# Substitutions in a nanobody designed against a bacterial SH3 domain-containing protein

Target, a bacterial SH3 domain-containing protein (possibly a single domain of it): MVLEKIERVQEYRAMITQEILDRYDGVVRVWDTPRSAIDGGQVVDKLMQPTEVVVCEEEKDIYGSLPQRAKVRYGDGKEGWVLYQMISKLG

Starting nanobody: QVQLQESGGGLVQAGGSLRLSCAASGSTSSIDEMGWYRQAPGKEREFVAGIVARTTTSYADSVKGRFTISRDNDTVYLQMNSLKPEDTAVYYCAAVVFDSSSVSKPTIYWGQGTQVTVSS

Every structure and binding effect described here was a computational prediction, not a measurement. Residues are numbered sequentially along each chain, without an antibody numbering scheme.

The site included a target loop carrying Ser36, Ala37, Ile38 and Asp39, against which the binder set Glu33, Tyr37, Phe47, Ala94 and Val96. The binder's CDR2 met target Gln68, Arg69, Leu83 and Gln85, while its CDR3 reached target Arg29, Trp31, Val43 and Lys46.

## 1. G35M and T55Y

Engineered into the starting nanobody, G35M and T55Y greatly loosened predicted binding. Binder Gly35 in CDR1 had just grazed target Ile38, and binder Thr55 in CDR2 had hydrogen-bonded to target Gln85. The mutant could not be placed reliably on the target. Both substitutions added bulk, so crowding was plausible, but neither could be blamed individually.

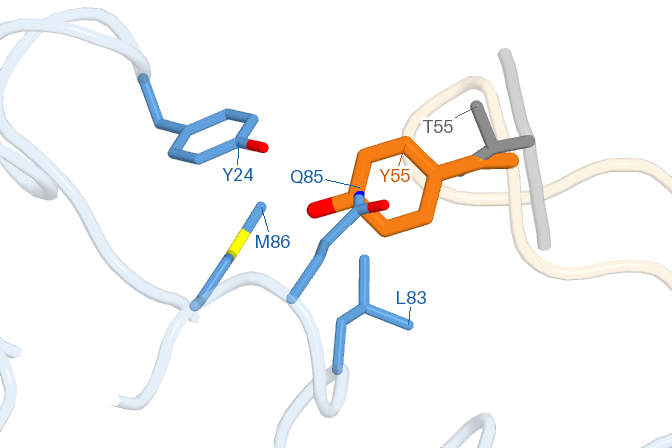
T55Y laid onto the earlier design's pose near target Tyr24, Leu83, Gln85 and Met86, with the old side chain gray, the new one orange and target residues blue. Each close-up shows one of several predicted models, with close polar atoms joined by dashes; the text goes by what most predictions agree on, which may be fewer bonds.

## 2. K105D

According to the structural model, K105D greatly increased binding, and this mutant became the best design so far. Neither lysine nor aspartate at this CDR3 position kept a consistent contact with the target. Elsewhere, binder Ser58 gained a hydrogen bond to target Asp39. The binder also lost Asp32's salt bridge to target Arg29, Glu33's hydrogen bond to target Ser36 and Tyr37's packing against target Ile38.

These contacts did not explain the gain. The charge reversal may have suited a CDR3 lying near target Arg29 and Lys46, both positive.

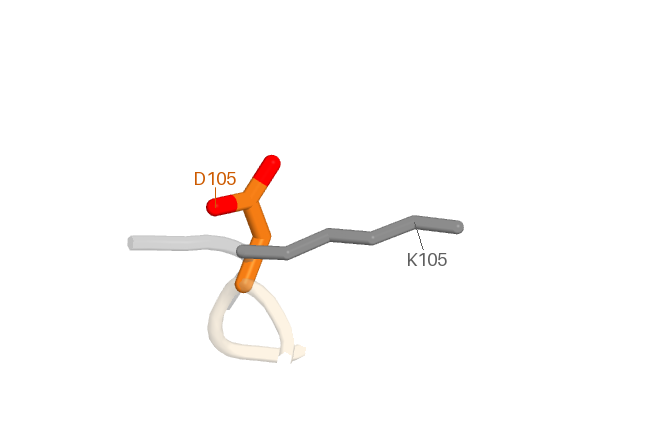
K105D, with no target residue close enough to be drawn.

## 3. G35L and S58G

Set against the best design so far, the mutant with G35L and S58G was a far weaker predicted binder. No dependable complex emerged. Leucine put a branched side chain where binder Gly35 had lain beside target Ile38, while S58G removed the CDR2 hydroxyl that had bonded to target Asp39. Crowding, the missing bond or both could have been responsible.

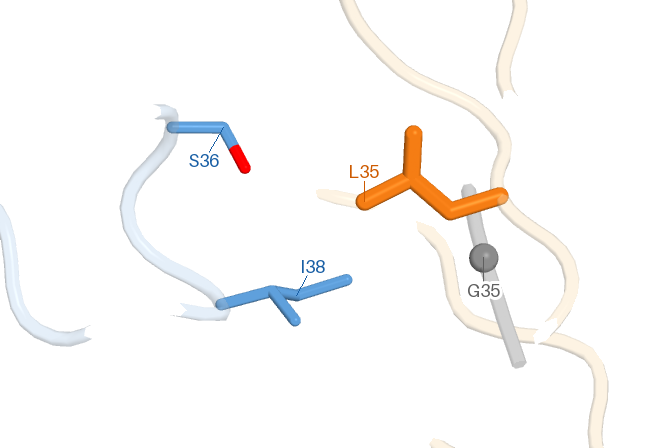
G35L with target Ser36 and Ile38.

## 4. I108F

When I108F was introduced into the binder, predicted binding improved, and the substitution was kept alongside K105D. Binder Ile108 in CDR3 had made no lasting contact, whereas phenylalanine rested against target Ile38. Binder Pro106 also took over from Val96 in contacting target Ala37. The longer, flat side chain probably reached a hydrophobic surface that isoleucine could not cover.

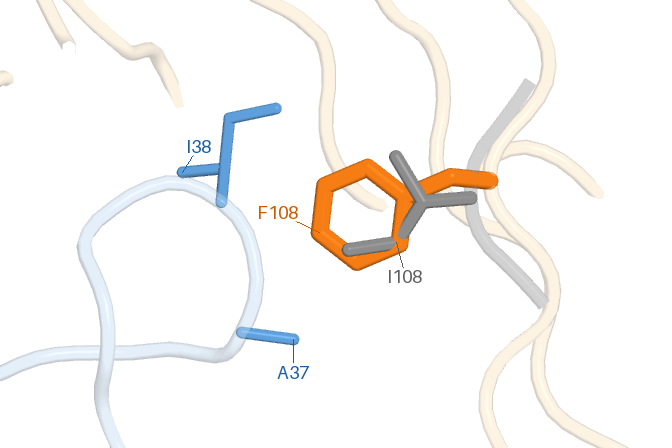
I108F with target Ala37 and Ile38.

## 5. F108Q

For the F108Q mutant, the modelled interface bound far worse, so phenylalanine stayed. Glutamine only brushed target Ile38, and binder Pro106 lost its contact with target Ala37. New packing between binder Thr56 and target Arg69 did not compensate. Reach alone was apparently insufficient here, since a flexible, polar amide makes a poor partner for an aliphatic side chain.

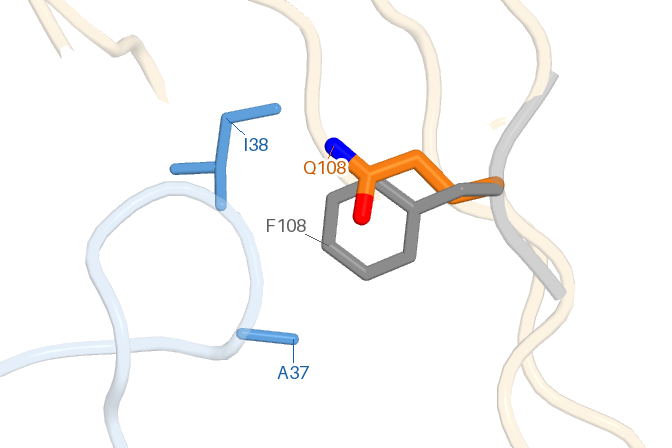
F108Q with target Ala37 and Ile38.

## 6. A94Y and V103N

Built into the best design so far, A94Y and V103N sharply loosened predicted binding. In the binder's CDR3, Ala94 had lightly touched target Ile38 and Val103 had leaned on target Val43. The mutant's binding mode was too uncertain to read. Tyrosine may have been too large for the space beside target Ile38, and asparagine may have spoiled a nonpolar contact, but the effects were not separable.

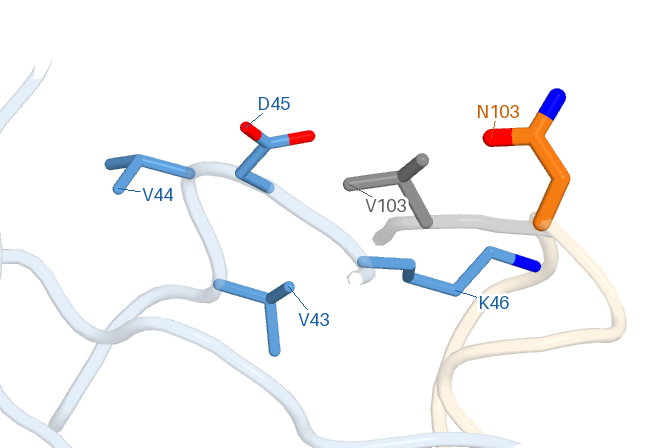
V103N laid onto the earlier design's pose, with target Val43, Val44, Asp45 and Lys46.

## 7. E33I and T57N

In the model, E33I and T57N greatly decreased binding and left no trustworthy arrangement of the two proteins. Binder Glu33 in CDR1 had lain along target Ser36, Ala37 and Ile38, hydrogen-bonding to the backbone of the last two. Binder Thr57 in CDR2 had made only marginal contact with target Gln68. An isoleucine side chain cannot accept hydrogen bonds from backbone amides, which made E33I the likelier cause, although it was not tested alone.

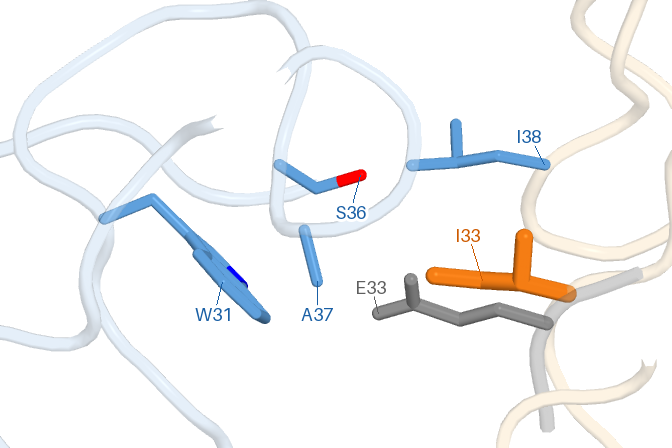
E33I with target Trp31, Ser36, Ala37 and Ile38.

## 8. F98Y and P106F

Compared with the best design so far, the mutant with F98Y and P106F was a stronger predicted binder, and both CDR3 substitutions were carried forward. Binder Phe98 had contacted target Arg29, Trp31, Ala37 and Val43, of which tyrosine kept Arg29 and Trp31. Binder Pro106 had touched only target Ala37, while phenylalanine reached Trp31 as well. Binder Thr56 also gained packing against target Arg69, and binder Val96 against target Ala37.

Giving target Trp31 another aromatic neighbour plausibly helped to bury its broad indole ring, but the credit belonged to the pair.

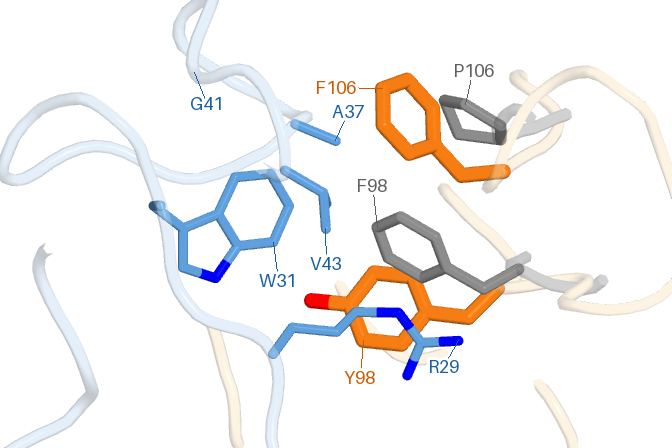
F98Y and P106F with target Arg29, Trp31, Ala37, Gly41 and Val43.

## 9. F106Y

When F106Y was introduced, computed binding stayed about the same, and binder Phe106 was retained. Tyrosine covered target Trp31 and Ala37 as phenylalanine had, suggesting that the ring mattered and the hydroxyl was merely tolerated. A salt bridge appeared between binder Asp105 and target Arg29, with no evident net benefit.

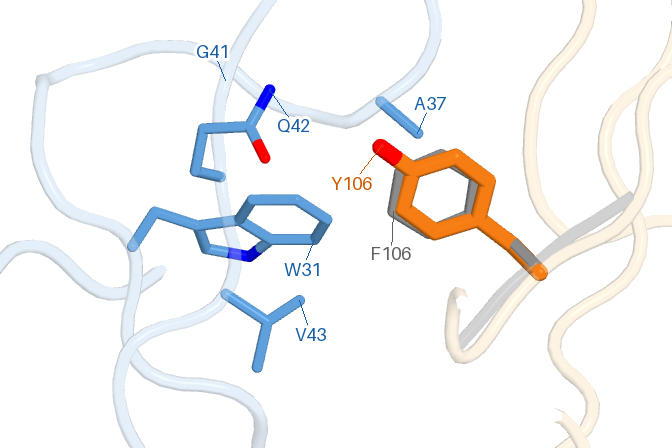
F106Y with target Trp31, Ala37, Gly41, Gln42 and Val43.

## 10. Y59F

For the Y59F mutant, the interface was predicted to bind about as well as before, and the substitution was not kept. Either ring at this CDR2 position sat against target Ile62. The hydroxyl seemed to contribute little, which made sense opposite a purely hydrocarbon side chain.

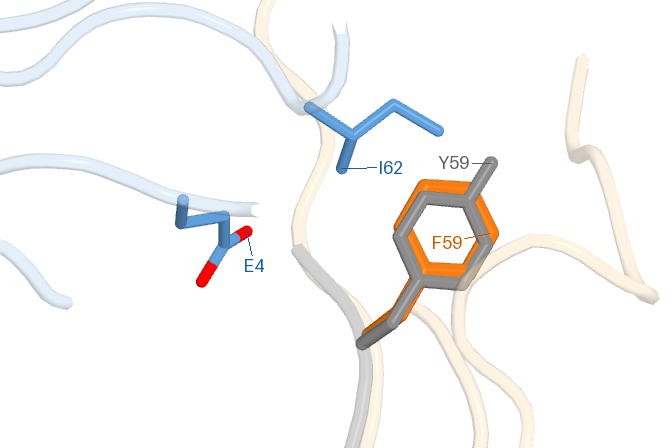
Y59F with target Glu4 and Ile62.

## 11. G35D

Engineered into the best design so far, G35D severely loosened predicted binding, and the nanobody found no convincing position on the target. This time the loss could be assigned to binder position 35 alone. Aspartate would have pushed both bulk and charge toward target Ile38, which glycine had only skimmed. Since the methionine and leucine double mutants had also fared badly, lack of room was the simplest shared explanation.

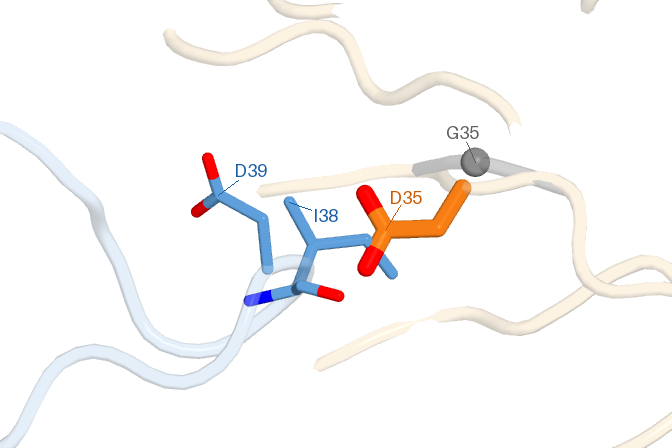
G35D laid onto the earlier design's pose, with target Ile38 and Asp39.

## 12. E33M and A94M

According to the model, E33M and A94M decreased binding drastically, with no reliable complex to inspect. Methionine at binder position 33 lacked the carboxylate that had bonded to the backbone of target Ala37 and Ile38. At position 94, it put a long chain where alanine had already grazed target Ile38. Either change could have disrupted the fit around this loop, despite the added hydrophobicity.

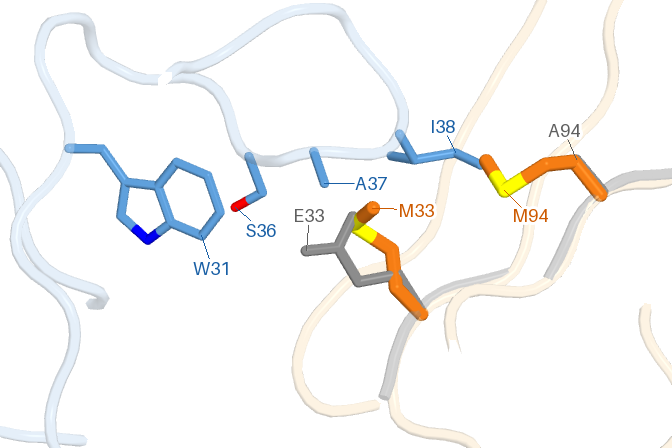
E33M and A94M laid onto the earlier design's pose, with target Trp31, Ser36, Ala37 and Ile38.

## 13. T56V

The T56V mutant, set against the best design so far, was a roughly equivalent predicted binder and was not adopted. Valine at this CDR2 position preserved threonine's packing against target Gln68, Arg69 and Leu83, so their shared branched shape probably mattered more than polarity. Elsewhere, binder Tyr59 lost contact with target Ile62, and binder Lys64 no longer sat near the like charge of target Arg35.

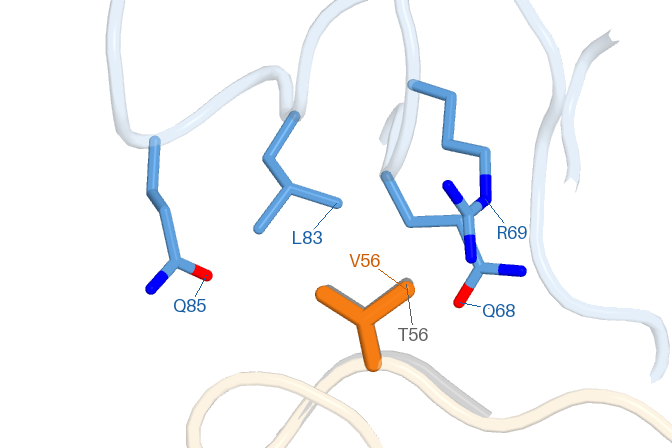
T56V with target Gln68, Arg69, Leu83 and Gln85.

## 14. T55L

With T55L introduced, predicted binding remained about level, so threonine stayed. Leucine traded the hydrogen bond to target Gln85 for packing against the same residue, and binder Val103 and Phe106 gained contact with target Val43. Either that hydrogen bond was worth little or the new packing offset its loss.

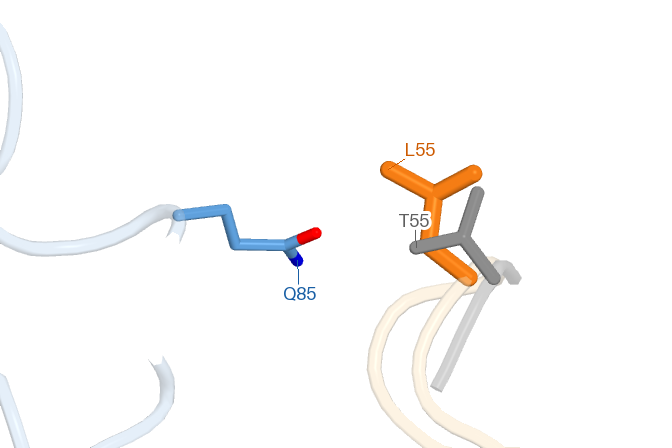
T55L with target Gln85.

## 15. A94G and Y98E

For the mutant with A94G and Y98E, the modelled interface bound far worse. Binder Glu98 formed a salt bridge with target Arg29 but gave up tyrosine's contact with target Trp31. Binder Gly94, like alanine, hardly touched target Ile38. The nanobody shifted, bringing its Phe106 onto target Val43 while separating its Val96 from target Ala37 and its Lys64 from target Arg35.

The new charge pair was not enough to rescue this mutant. Lost aromatic packing could have explained the result, as could a more flexible backbone at binder position 94.

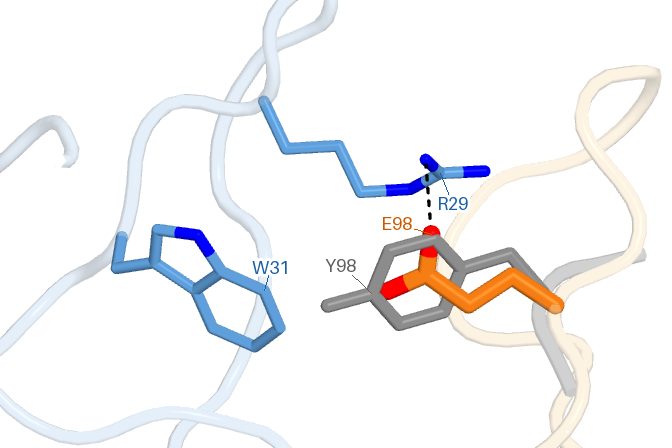
Y98E with target Arg29 and Trp31.

## 16. F106K

Placed in the best design so far, F106K loosened predicted binding. Lysine still reached target Ala37 but no longer covered Trp31. Binder Val52 also lost contact with target Ser36, and binder Phe108 with target Ala37. In return, the binder gained a salt bridge from Asp32 to target Arg29, plus packing of Lys64 against target Ile62 and Tyr98 against target Val43.

Together with the neutral tyrosine swap, this suggested that binder position 106 benefited from an aromatic face against target Trp31.

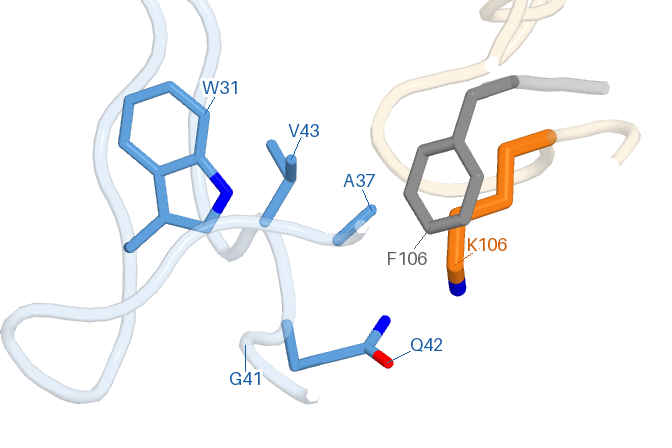
F106K with target Trp31, Ala37, Gly41, Gln42 and Val43.

## 17. T55G and Y98S

The model indicated that T55G and Y98S greatly decreased binding, and it gave no well-defined complex. Glycine removed the binder side chain that had bonded to target Gln85, while serine removed the ring lying against target Arg29 and Trp31. Because T55L had shed that hydrogen bond harmlessly, the missing ring was the stronger suspect, though glycine could also have unsettled CDR2.

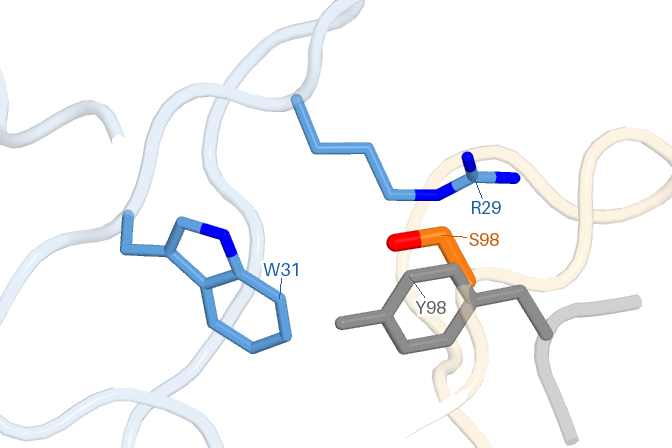
Y98S with target Arg29 and Trp31.

## The best design overall

Mutant 8, carrying F98Y, K105D, P106F and I108F, was the best design: QVQLQESGGGLVQAGGSLRLSCAASGSTSSIDEMGWYRQAPGKEREFVAGIVARTTTSYADSVKGRFTISRDNDTVYLQMNSLKPEDTAVYYCAAVVYDSSSVSDFTFYWGQGTQVTVSS

It was predicted to bind far better than the starting nanobody, with a confidently modelled interface. All its substitutions lay in CDR3. In this complex, binder Asp105 touched target Val43 and formed a salt bridge with target Lys46, contacts that had not been evident when K105D was first made.

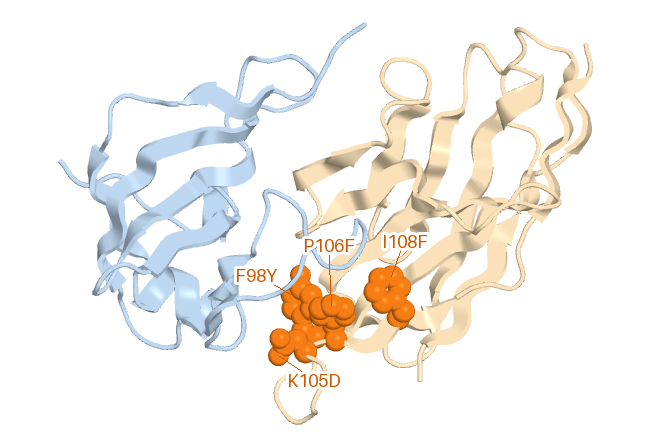
The whole final complex, with the target pale blue, the binder pale orange and side chains that differ from the start shown as orange spheres.

## What this target wants from a binder

The predictions favored a close fit around target Ala37 and Ile38. On the binder, that meant Glu33 and Tyr37 hydrogen-bonding to the loop's backbone, Phe47, Val96 and Phe108 supplying nonpolar cover, and Gly35 and Ala94 apparently leaving room. They also favored aromatic rings at binder positions 98 and 106 against target Trp31, and aspartate over lysine at 105.

The binder's CDR2 was more forgiving: leucine at 55, valine at 56 and phenylalanine at 59 each left predicted binding about level.

The clearest things to avoid in the binder were aspartate at 35, glutamine at 108 and lysine at 106, each tested alone. On the less certain evidence of double mutants, the predictions also disfavored bulky residues at 35 or 94, hydrophobic replacements for Glu33 and removal of the ring at 98.